# Minibinder variants against a Pseudomonas helix-turn-helix regulator

The target was a helix-turn-helix transcriptional regulator from Pseudomonas.

Target sequence: MSTPSETPVSHVQSPFMSAAEVLAYTGYKHRPTLYTLIAHGFPAPVALGPLRSNGRASKVAWLRSEVYQWAEDQIAASRHLYDKHRGVCQPA

Starting binder: SNNMSPKELAKKVLPIAREAKAKGEGSYFSAMEQIGLVFEAHKIPDEIEDAVFDAMEDGDFDKLIEILEGFAQ

The two are predicted to dock like this:
């Protein structure tokens, strides 16, 4: 009656990514690129905690879901360009 | 584009870091973006880039300013 329980032994990924993890995921080489891309739609990092008493910023990290969504959006945009070459590129 | 000495880098970036510290949390991401543009526009040694971005990503703008003031010496 009951199905066998299959509980995979896997880690729950953090919702937060460090700059190093973001670089590894996106393939960008330089940390400054992550910040300059914000003007072009790359997700901005979020602050992890309250503003400190002397005006210091909180530690920042990227939201994994936002980075992954950005990657999907980039893939879709690129496929639009290259699908013209792959799917409809029938030159005379 | 151009090579930039640590001293010249510090002079360009210090005002950005100091303004962000003074203005508080809402200005930090804009400052990170502006500093990123400076590093993208110039050749900066990796160890300097790492030190600056480590401090900035930890939210430690006091340390960031200390590092940059050290370069300006």
């Amino acid at each position: 009656m009951s199905t066998p329980s299959e509980t995979p032994v896997s880690h729950v990924q953090s919702p937060f990514m460090s700059a190093a993890e973001v670089l590894a995921y996106t393939g960008y080489k330089h940390r400054p690129t992550l910040y300059t891309l914000i003007a072009h739609g790359f997700p901005a990092p979020v602050a992890l905690g309250p503003l400190r008493s002397n005006g210091r910023a909180s530690k920042v990290a990227w939201l994994r879901s936002e980075v992954y969504q950005w990657a999907e959006d980039q893939i879709a945009a690129s496929r639009h360009l290259y699908d013209k070459h792959r799917g409809v590129c029938q030159p005379a | 584009s151009n090579n930039m000495s640590p001293k010249e880098l510090a002079k360009k970036v210090l005002p950005i870091a100091r303004e962000a510290k003074a203005k508080g949390e809402g200005s930090y991401f804009s400052a990170m973006e502006q500093i990123g543009l400076v590093f993208e526009a110039h050749k900066i040694p990796d160890e300097i880039e790492d030190a600056v971005f480590d401090a900035m990503e930890d939210g430690d703008f006091d340390k960031l300013i200390e590092i940059l003031e050290g370069f300006a010496q």

All structures and binding effects described here were computed, not measured.

1. Phe29Met replaced a ring in binder helix 2 that rested on target Pro45, Val46 and Val60. For this candidate, predicted binding strength grew, and it became the template, the design on which further edits were made. Methionine kept only the contact with target Pro45, so the contacts did not explain the gain, though a slimmer side chain may have fitted more easily.

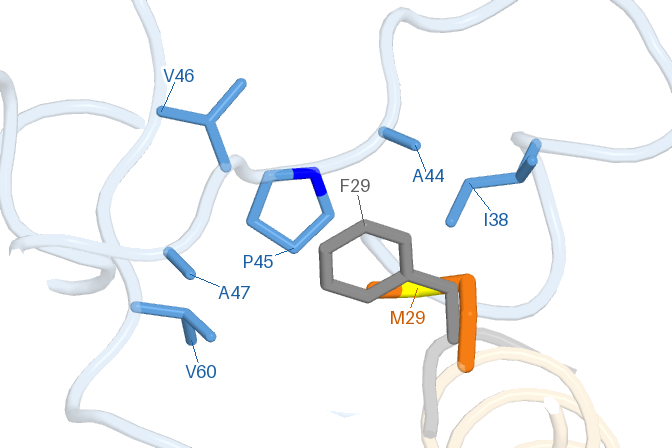
Phe29Met beside target Pro45, Val46 and Val60, with the old side chain gray, the new one orange and target residues blue. Throughout, dashed lines are the polar contacts of just the one model drawn; the discussion ignores those that don't recur across predictions.

2. Tyr28Trp, Met32Leu and Asp54Glu changed, respectively, hydrogen bonds to the backbone of target Gly55 and Arg56, a contact with target Tyr35, and a salt bridge from helix 3 to target Arg31. With these edits applied, modelled binding went down. Leucine still met target Tyr35, but tryptophan dropped the hydrogen bonds and glutamate hardly reached Arg31. Either loss could have mattered.

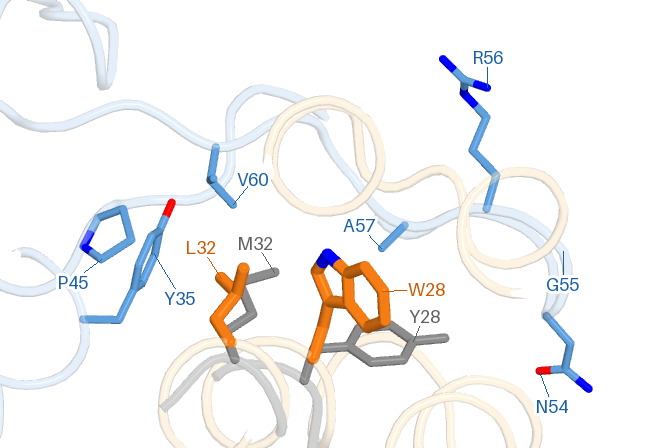
Tyr28Trp and Met32Leu near target Tyr35, Gly55, Arg56 and Ala57.

3. Leu37Ala, Phe53Tyr and Glu57Gly spanned helices 2 and 3. The leucine had touched target Thr36, and the phenylalanine target Arg31, Pro32 and Tyr35. The glutamate had paired with target Arg31 and hydrogen-bonded to Tyr35 and the Val60 backbone. In this candidate, predicted binding was far weaker than in the template. No reliable pose emerged, but removing the well-connected glutamate was a plausible cause.

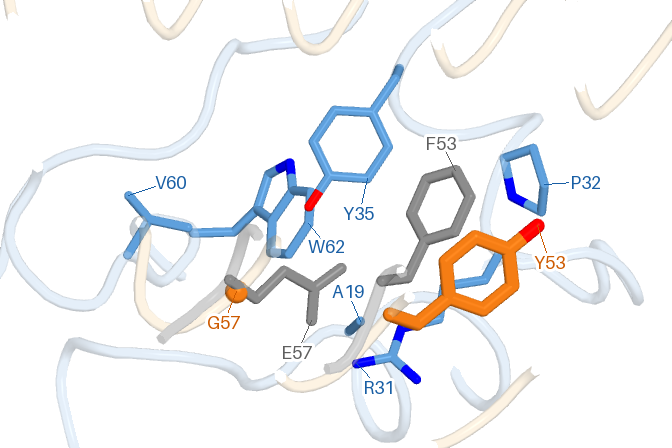
Glu57Gly and Phe53Tyr laid onto the template's pose, near target Arg31, Pro32, Tyr35 and Val60.

4. Phe53Val alone replaced the ring lying against target Arg31, Pro32 and Tyr35. Computed binding strength shrank sharply. The binder could not be placed with confidence, probably because valine was too short to cover this stretch of target helix.

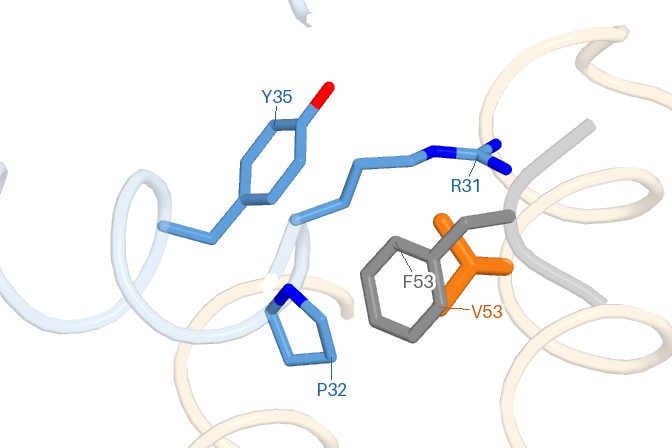
Phe53Val with target Arg31, Pro32 and Tyr35.

5. Met29Trp exchanged the methionine touching target Pro45. With this edit, expected binding went down. Tryptophan also reached target Val46, Ala47 and Val60, while binder Glu33 lost target Ile38. As in candidate 1, the aromatic residue touched more yet fared worse, suggesting that bulk here disturbed the surrounding fit.

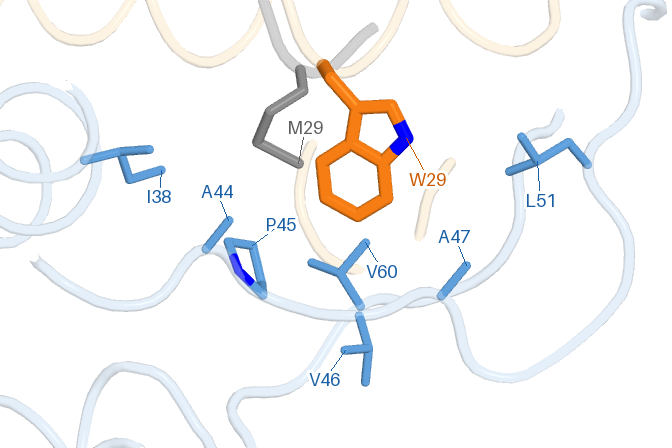
Met29Trp with target Ile38, Pro45, Val46, Ala47 and Val60.

6. Tyr28Phe, Met32Ala and Asp58Leu altered the tyrosine bonded to the target's Gly55 and Arg56 backbone, the methionine on target Tyr35, and an aspartate grazing the target loop around Ser58. In this variant, the modelled association was much weaker than in the template. Lacking the hydroxyl, binder Phe28 left the loop for target Tyr35, and binder Met29 moved from target Pro45 to Ile38. This rearrangement may have been costly, but no single edit could be blamed.

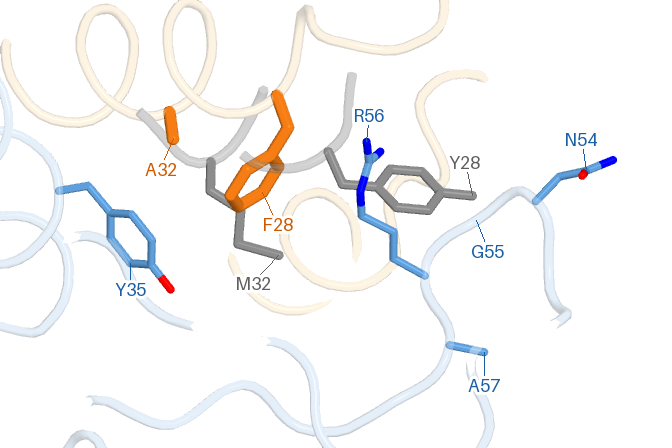
Tyr28Phe and Met32Ala near target Tyr35, Gly55 and Arg56.

7. Glu25Arg, Glu49Asp and Asp58Asn changed three acidic residues. Binder Glu49 had leaned on target Pro32, while the other two only skimmed target loop residues. Predicted binding strength fell steeply. There was no dependable pose to explain why, although losing negative charge may have suited this arginine-bearing site poorly.

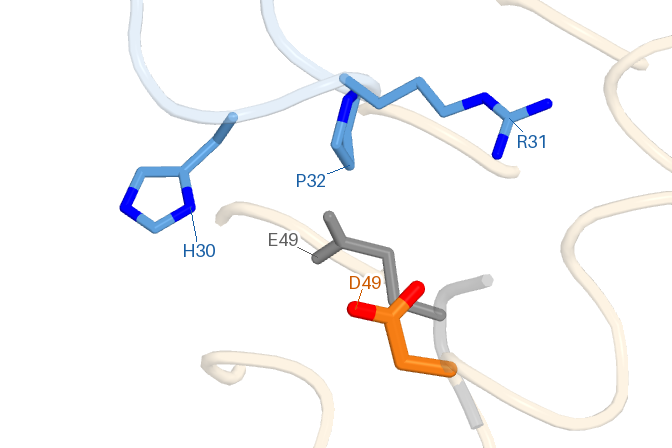
Glu49Asp laid onto the template's pose, beside target His30, Arg31 and Pro32.

8. Glu25Pro, Met29Leu and Glu33Tyr replaced helix 2 residues that had, respectively, brushed target Leu51 and rested on target Pro45 and Ile38. With these edits, computed binding went up, and the candidate became the template. Proline settled against target Leu51 and Ala57, leucine kept Pro45, and tyrosine covered Thr36 and Ala39. Trading charges for rings plausibly suited these largely nonpolar surfaces, though the edits were not tested separately.

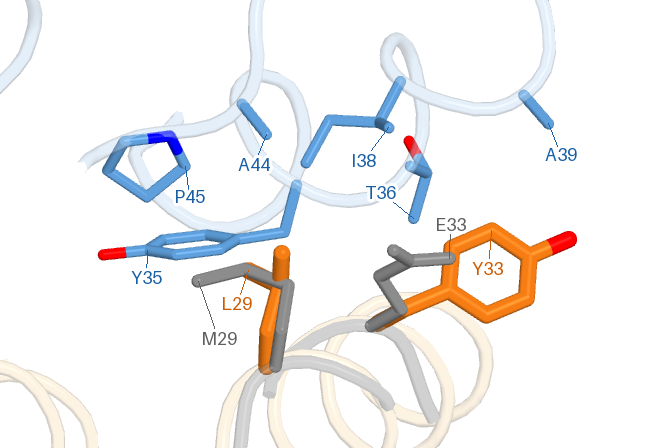
Met29Leu and Glu33Tyr with target Thr36, Ile38, Ala39 and Pro45.

9. Glu40Lys reversed the charge of a helix 2 residue hydrogen-bonded to target Thr33 and Thr36. Predicted binding was about as strong as in the template, which was retained. Lysine bonded to target Thr33 and lay against Pro32, so charge seemed unimportant beside these neutral residues.

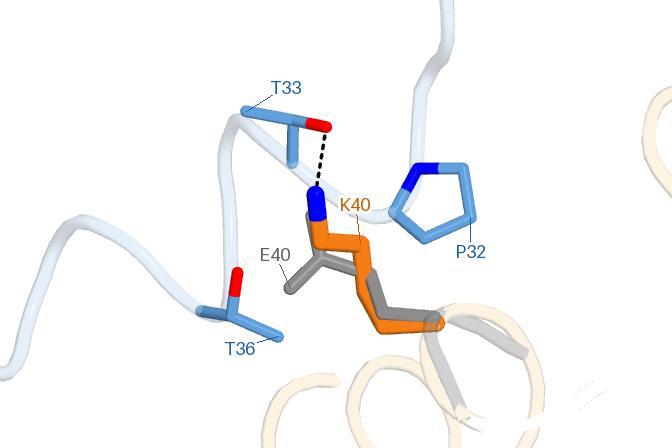
Glu40Lys with target Pro32, Thr33 and Thr36.

10. Leu37Ile, Glu40Asp and Gly59Asn changed the leucine on target Thr36, the glutamate bonded to target Thr33 and Thr36, and a loop glycine in faint contact with target Arg56 to Ser58. For this candidate, modelled binding strength shrank. Aspartate bonded to both threonines and asparagine to target Ser58, but isoleucine scarcely met Thr36. The pose shifted, and binder Pro25 and Tyr28 lost target Ala57, perhaps outweighing the new loop contacts.

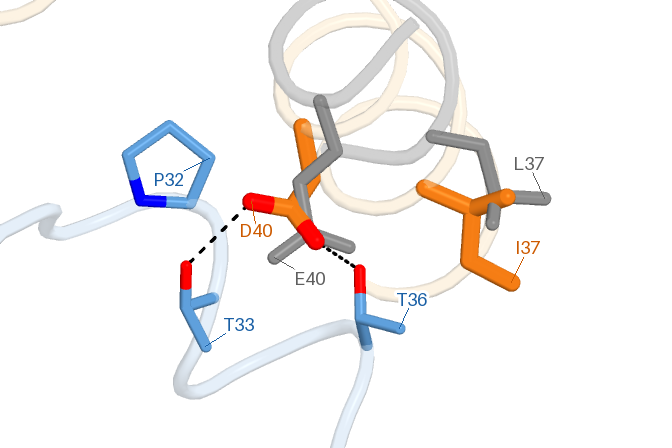
Glu40Asp and Leu37Ile beside target Pro32, Thr33 and Thr36.

11. Gly36Ser and Pro45Ser replaced a helix 2 glycine that hardly reached target Pro32 and Thr36, and a binder loop proline with no lasting target contact. With both applied, expected binding went up, and this became the template. Binder Ser36 nestled against target Pro32, binder Leu29 gained target Tyr35, and the binder's Phe53 backbone bonded to target Arg31. Filling a small gap may have helped, although binder Ser45, still off the interface, could have contributed indirectly.

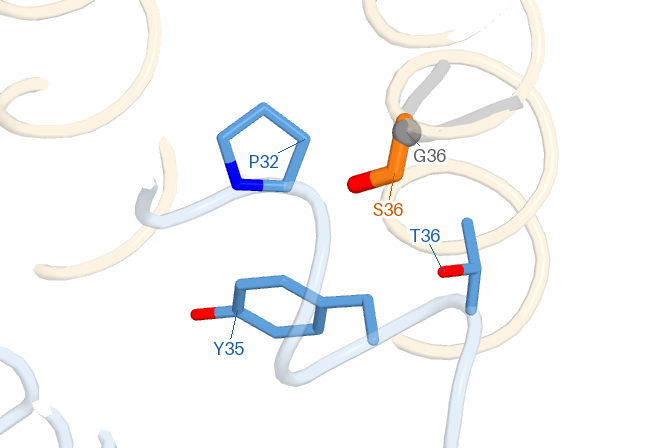
Gly36Ser with target Pro32, Tyr35 and Thr36.

12. Ser36Asn and Glu57Leu changed the serine on target Pro32 and the glutamate linking target Arg31, Tyr35 and Val60. In this candidate, computed binding was far weaker than in the template. No trustworthy pose resulted. Leucine could supply neither the salt bridge nor the side-chain hydrogen bond, and asparagine may have been crowded.

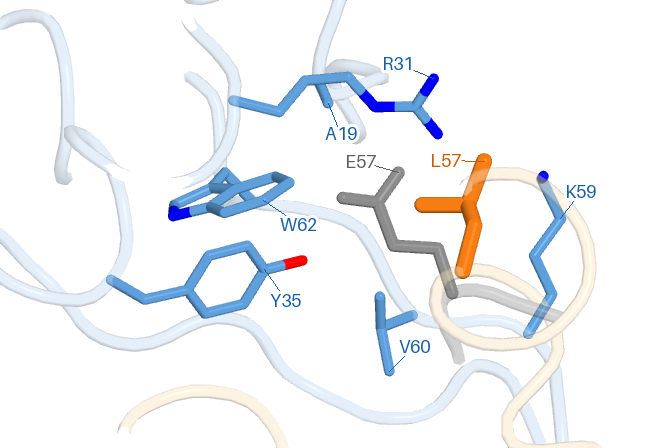
Glu57Leu laid onto the template's pose, near target Arg31, Tyr35 and Val60.

13. Tyr33Thr, Phe39Val and Asp54Ile replaced a ring on target Thr36 and Ala39, a ring on target Pro32, and an acid paired with target Arg31. Predicted binding strength declined. Valine kept its contact, but threonine only grazed the target, and isoleucine touched target Arg31 without a salt bridge. The lost packing, the lost charge pair or both were probably responsible.

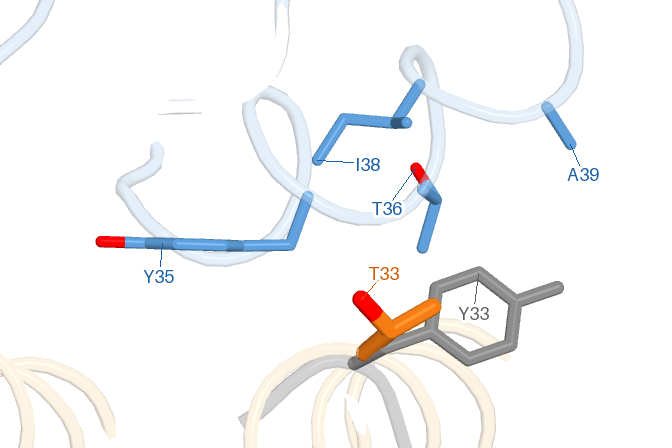
Tyr33Thr near target Tyr35, Thr36, Ile38 and Ala39.

14. Glu40Leu replaced the glutamate hydrogen-bonded to target Thr33 and Thr36. With this edit, modelled binding stayed roughly flat, and the template was kept. Leucine lay against target Pro32 and Thr36, suggesting that nonpolar contact could stand in for those hydrogen bonds.

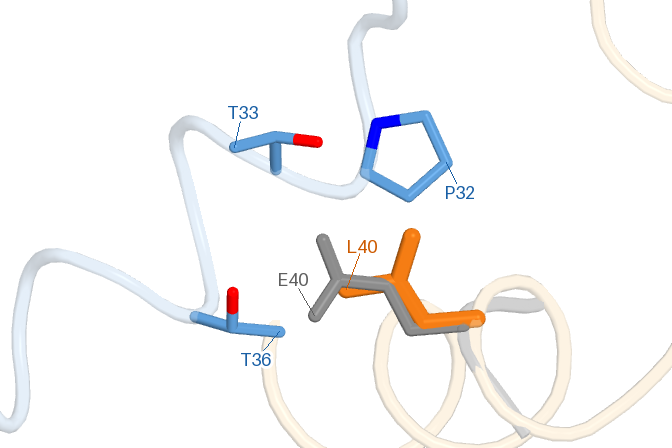
Glu40Leu with target Pro32, Thr33 and Thr36.

15. Ser36Glu and Glu40Asp altered the serine against target Pro32 and the glutamate on target Thr33 and Thr36. In this variant, the expected association was much weaker than in the template. Its pose was uncertain. Since binder position 40 had tolerated lysine and leucine, a large charged residue at position 36 was the likelier cause, though Glu40Asp had also featured in candidate 10.

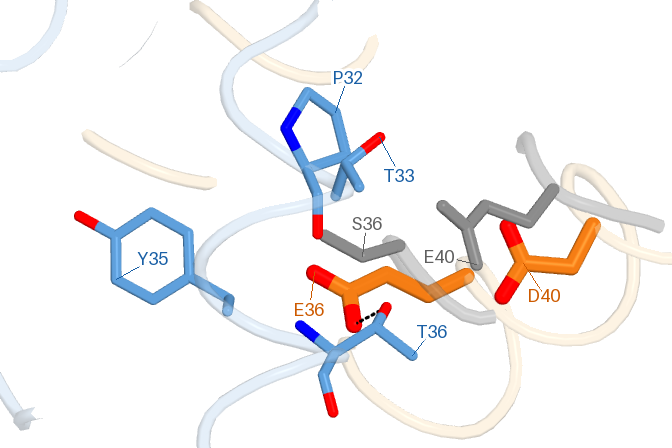
Ser36Glu and Glu40Asp near target Pro32, Thr33, Tyr35 and Thr36.

16. Tyr33Leu, Phe53Val and Gly59Glu changed the tyrosine on target Thr36 and Ala39, the phenylalanine on target Arg31, Pro32 and Tyr35, and the glycine skirting the target loop. Computed binding strength dropped greatly. Leucine moved to target Ile38, glutamate met Val60, and valine fell short of Tyr35. Given candidate 4, Phe53Val could have accounted for much of the loss.

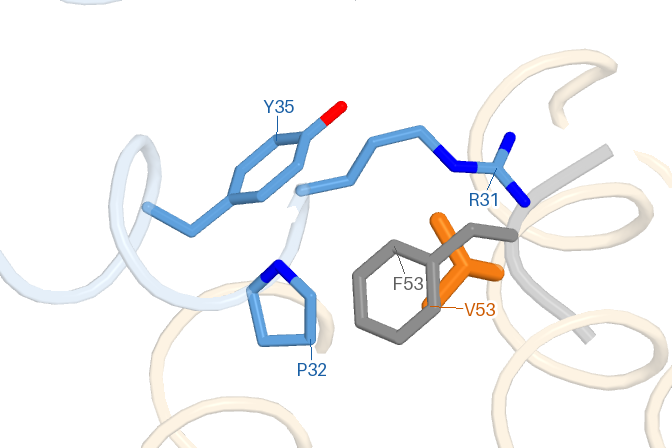
Phe53Val beside target Arg31, Pro32 and Tyr35.

17. Glu49Trp, Gly59Phe and Asp60Glu replaced the glutamate on target Pro32, the same loop glycine, and a loop aspartate salt-bridged to target Arg56. With these applied, predicted binding went far down. Phenylalanine reached target Ala47, Leu51, Ser58 and Val60, but the other two new residues made no stable contact, and binder Pro25 and Tyr28 lost target Ala57. The new ring may have displaced existing packing.

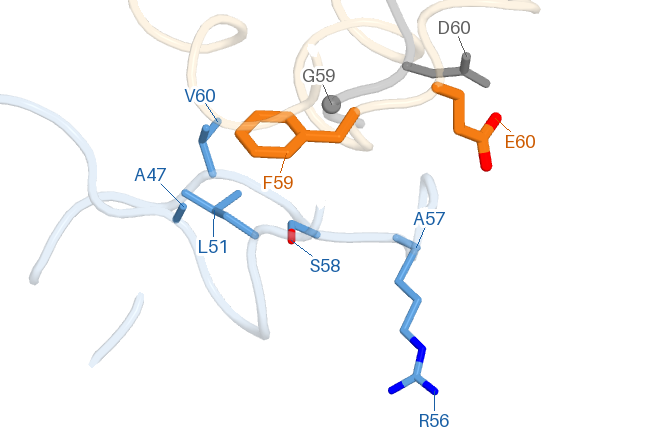
Gly59Phe and Asp60Glu near target Ala47, Leu51, Arg56, Ser58 and Val60.

The best design overall was candidate 11, which carried Glu25Pro, Phe29Leu, Glu33Tyr, Gly36Ser and Pro45Ser relative to the start. It was predicted to bind far better than the starting binder, with a confidently modelled interface.

Final binder: SNNMSPKELAKKVLPIAREAKAKGPGSYLSAMYQISLVFEAHKISDEIEDAVFDAMEDGDFDKLIEILEGFAQ

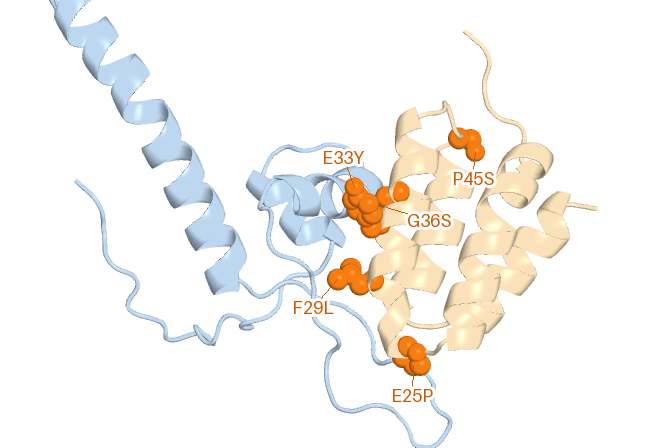
The final complex, with the target pale blue, the binder pale orange and side chains that differ from the start as orange spheres.

Overall, the predictions favored a binder that gripped the target helix at Arg31, Pro32 and Tyr35. Binder Phe53, whose ring covered all three, had the clearest support. Binder Asp50, Asp54 and Glu57 surrounded target Arg31 with negative charge, while binder Asp58 and Asp60 paired with target Lys59 and Arg56, although none of these acids was edited alone.

Along binder helix 2, the predictions favored a medium, nonaromatic hydrophobic residue at 29 and, on the evidence of combined edits, proline at 25, tyrosine at 28 and 33, and a small serine at 36. Position 40 accepted glutamate, lysine or leucine. They disfavored aromatic bulk at binder position 29 and valine at 53, along with combinations that removed the acids facing target Arg31, enlarged binder Ser36 or replaced binder Gly59.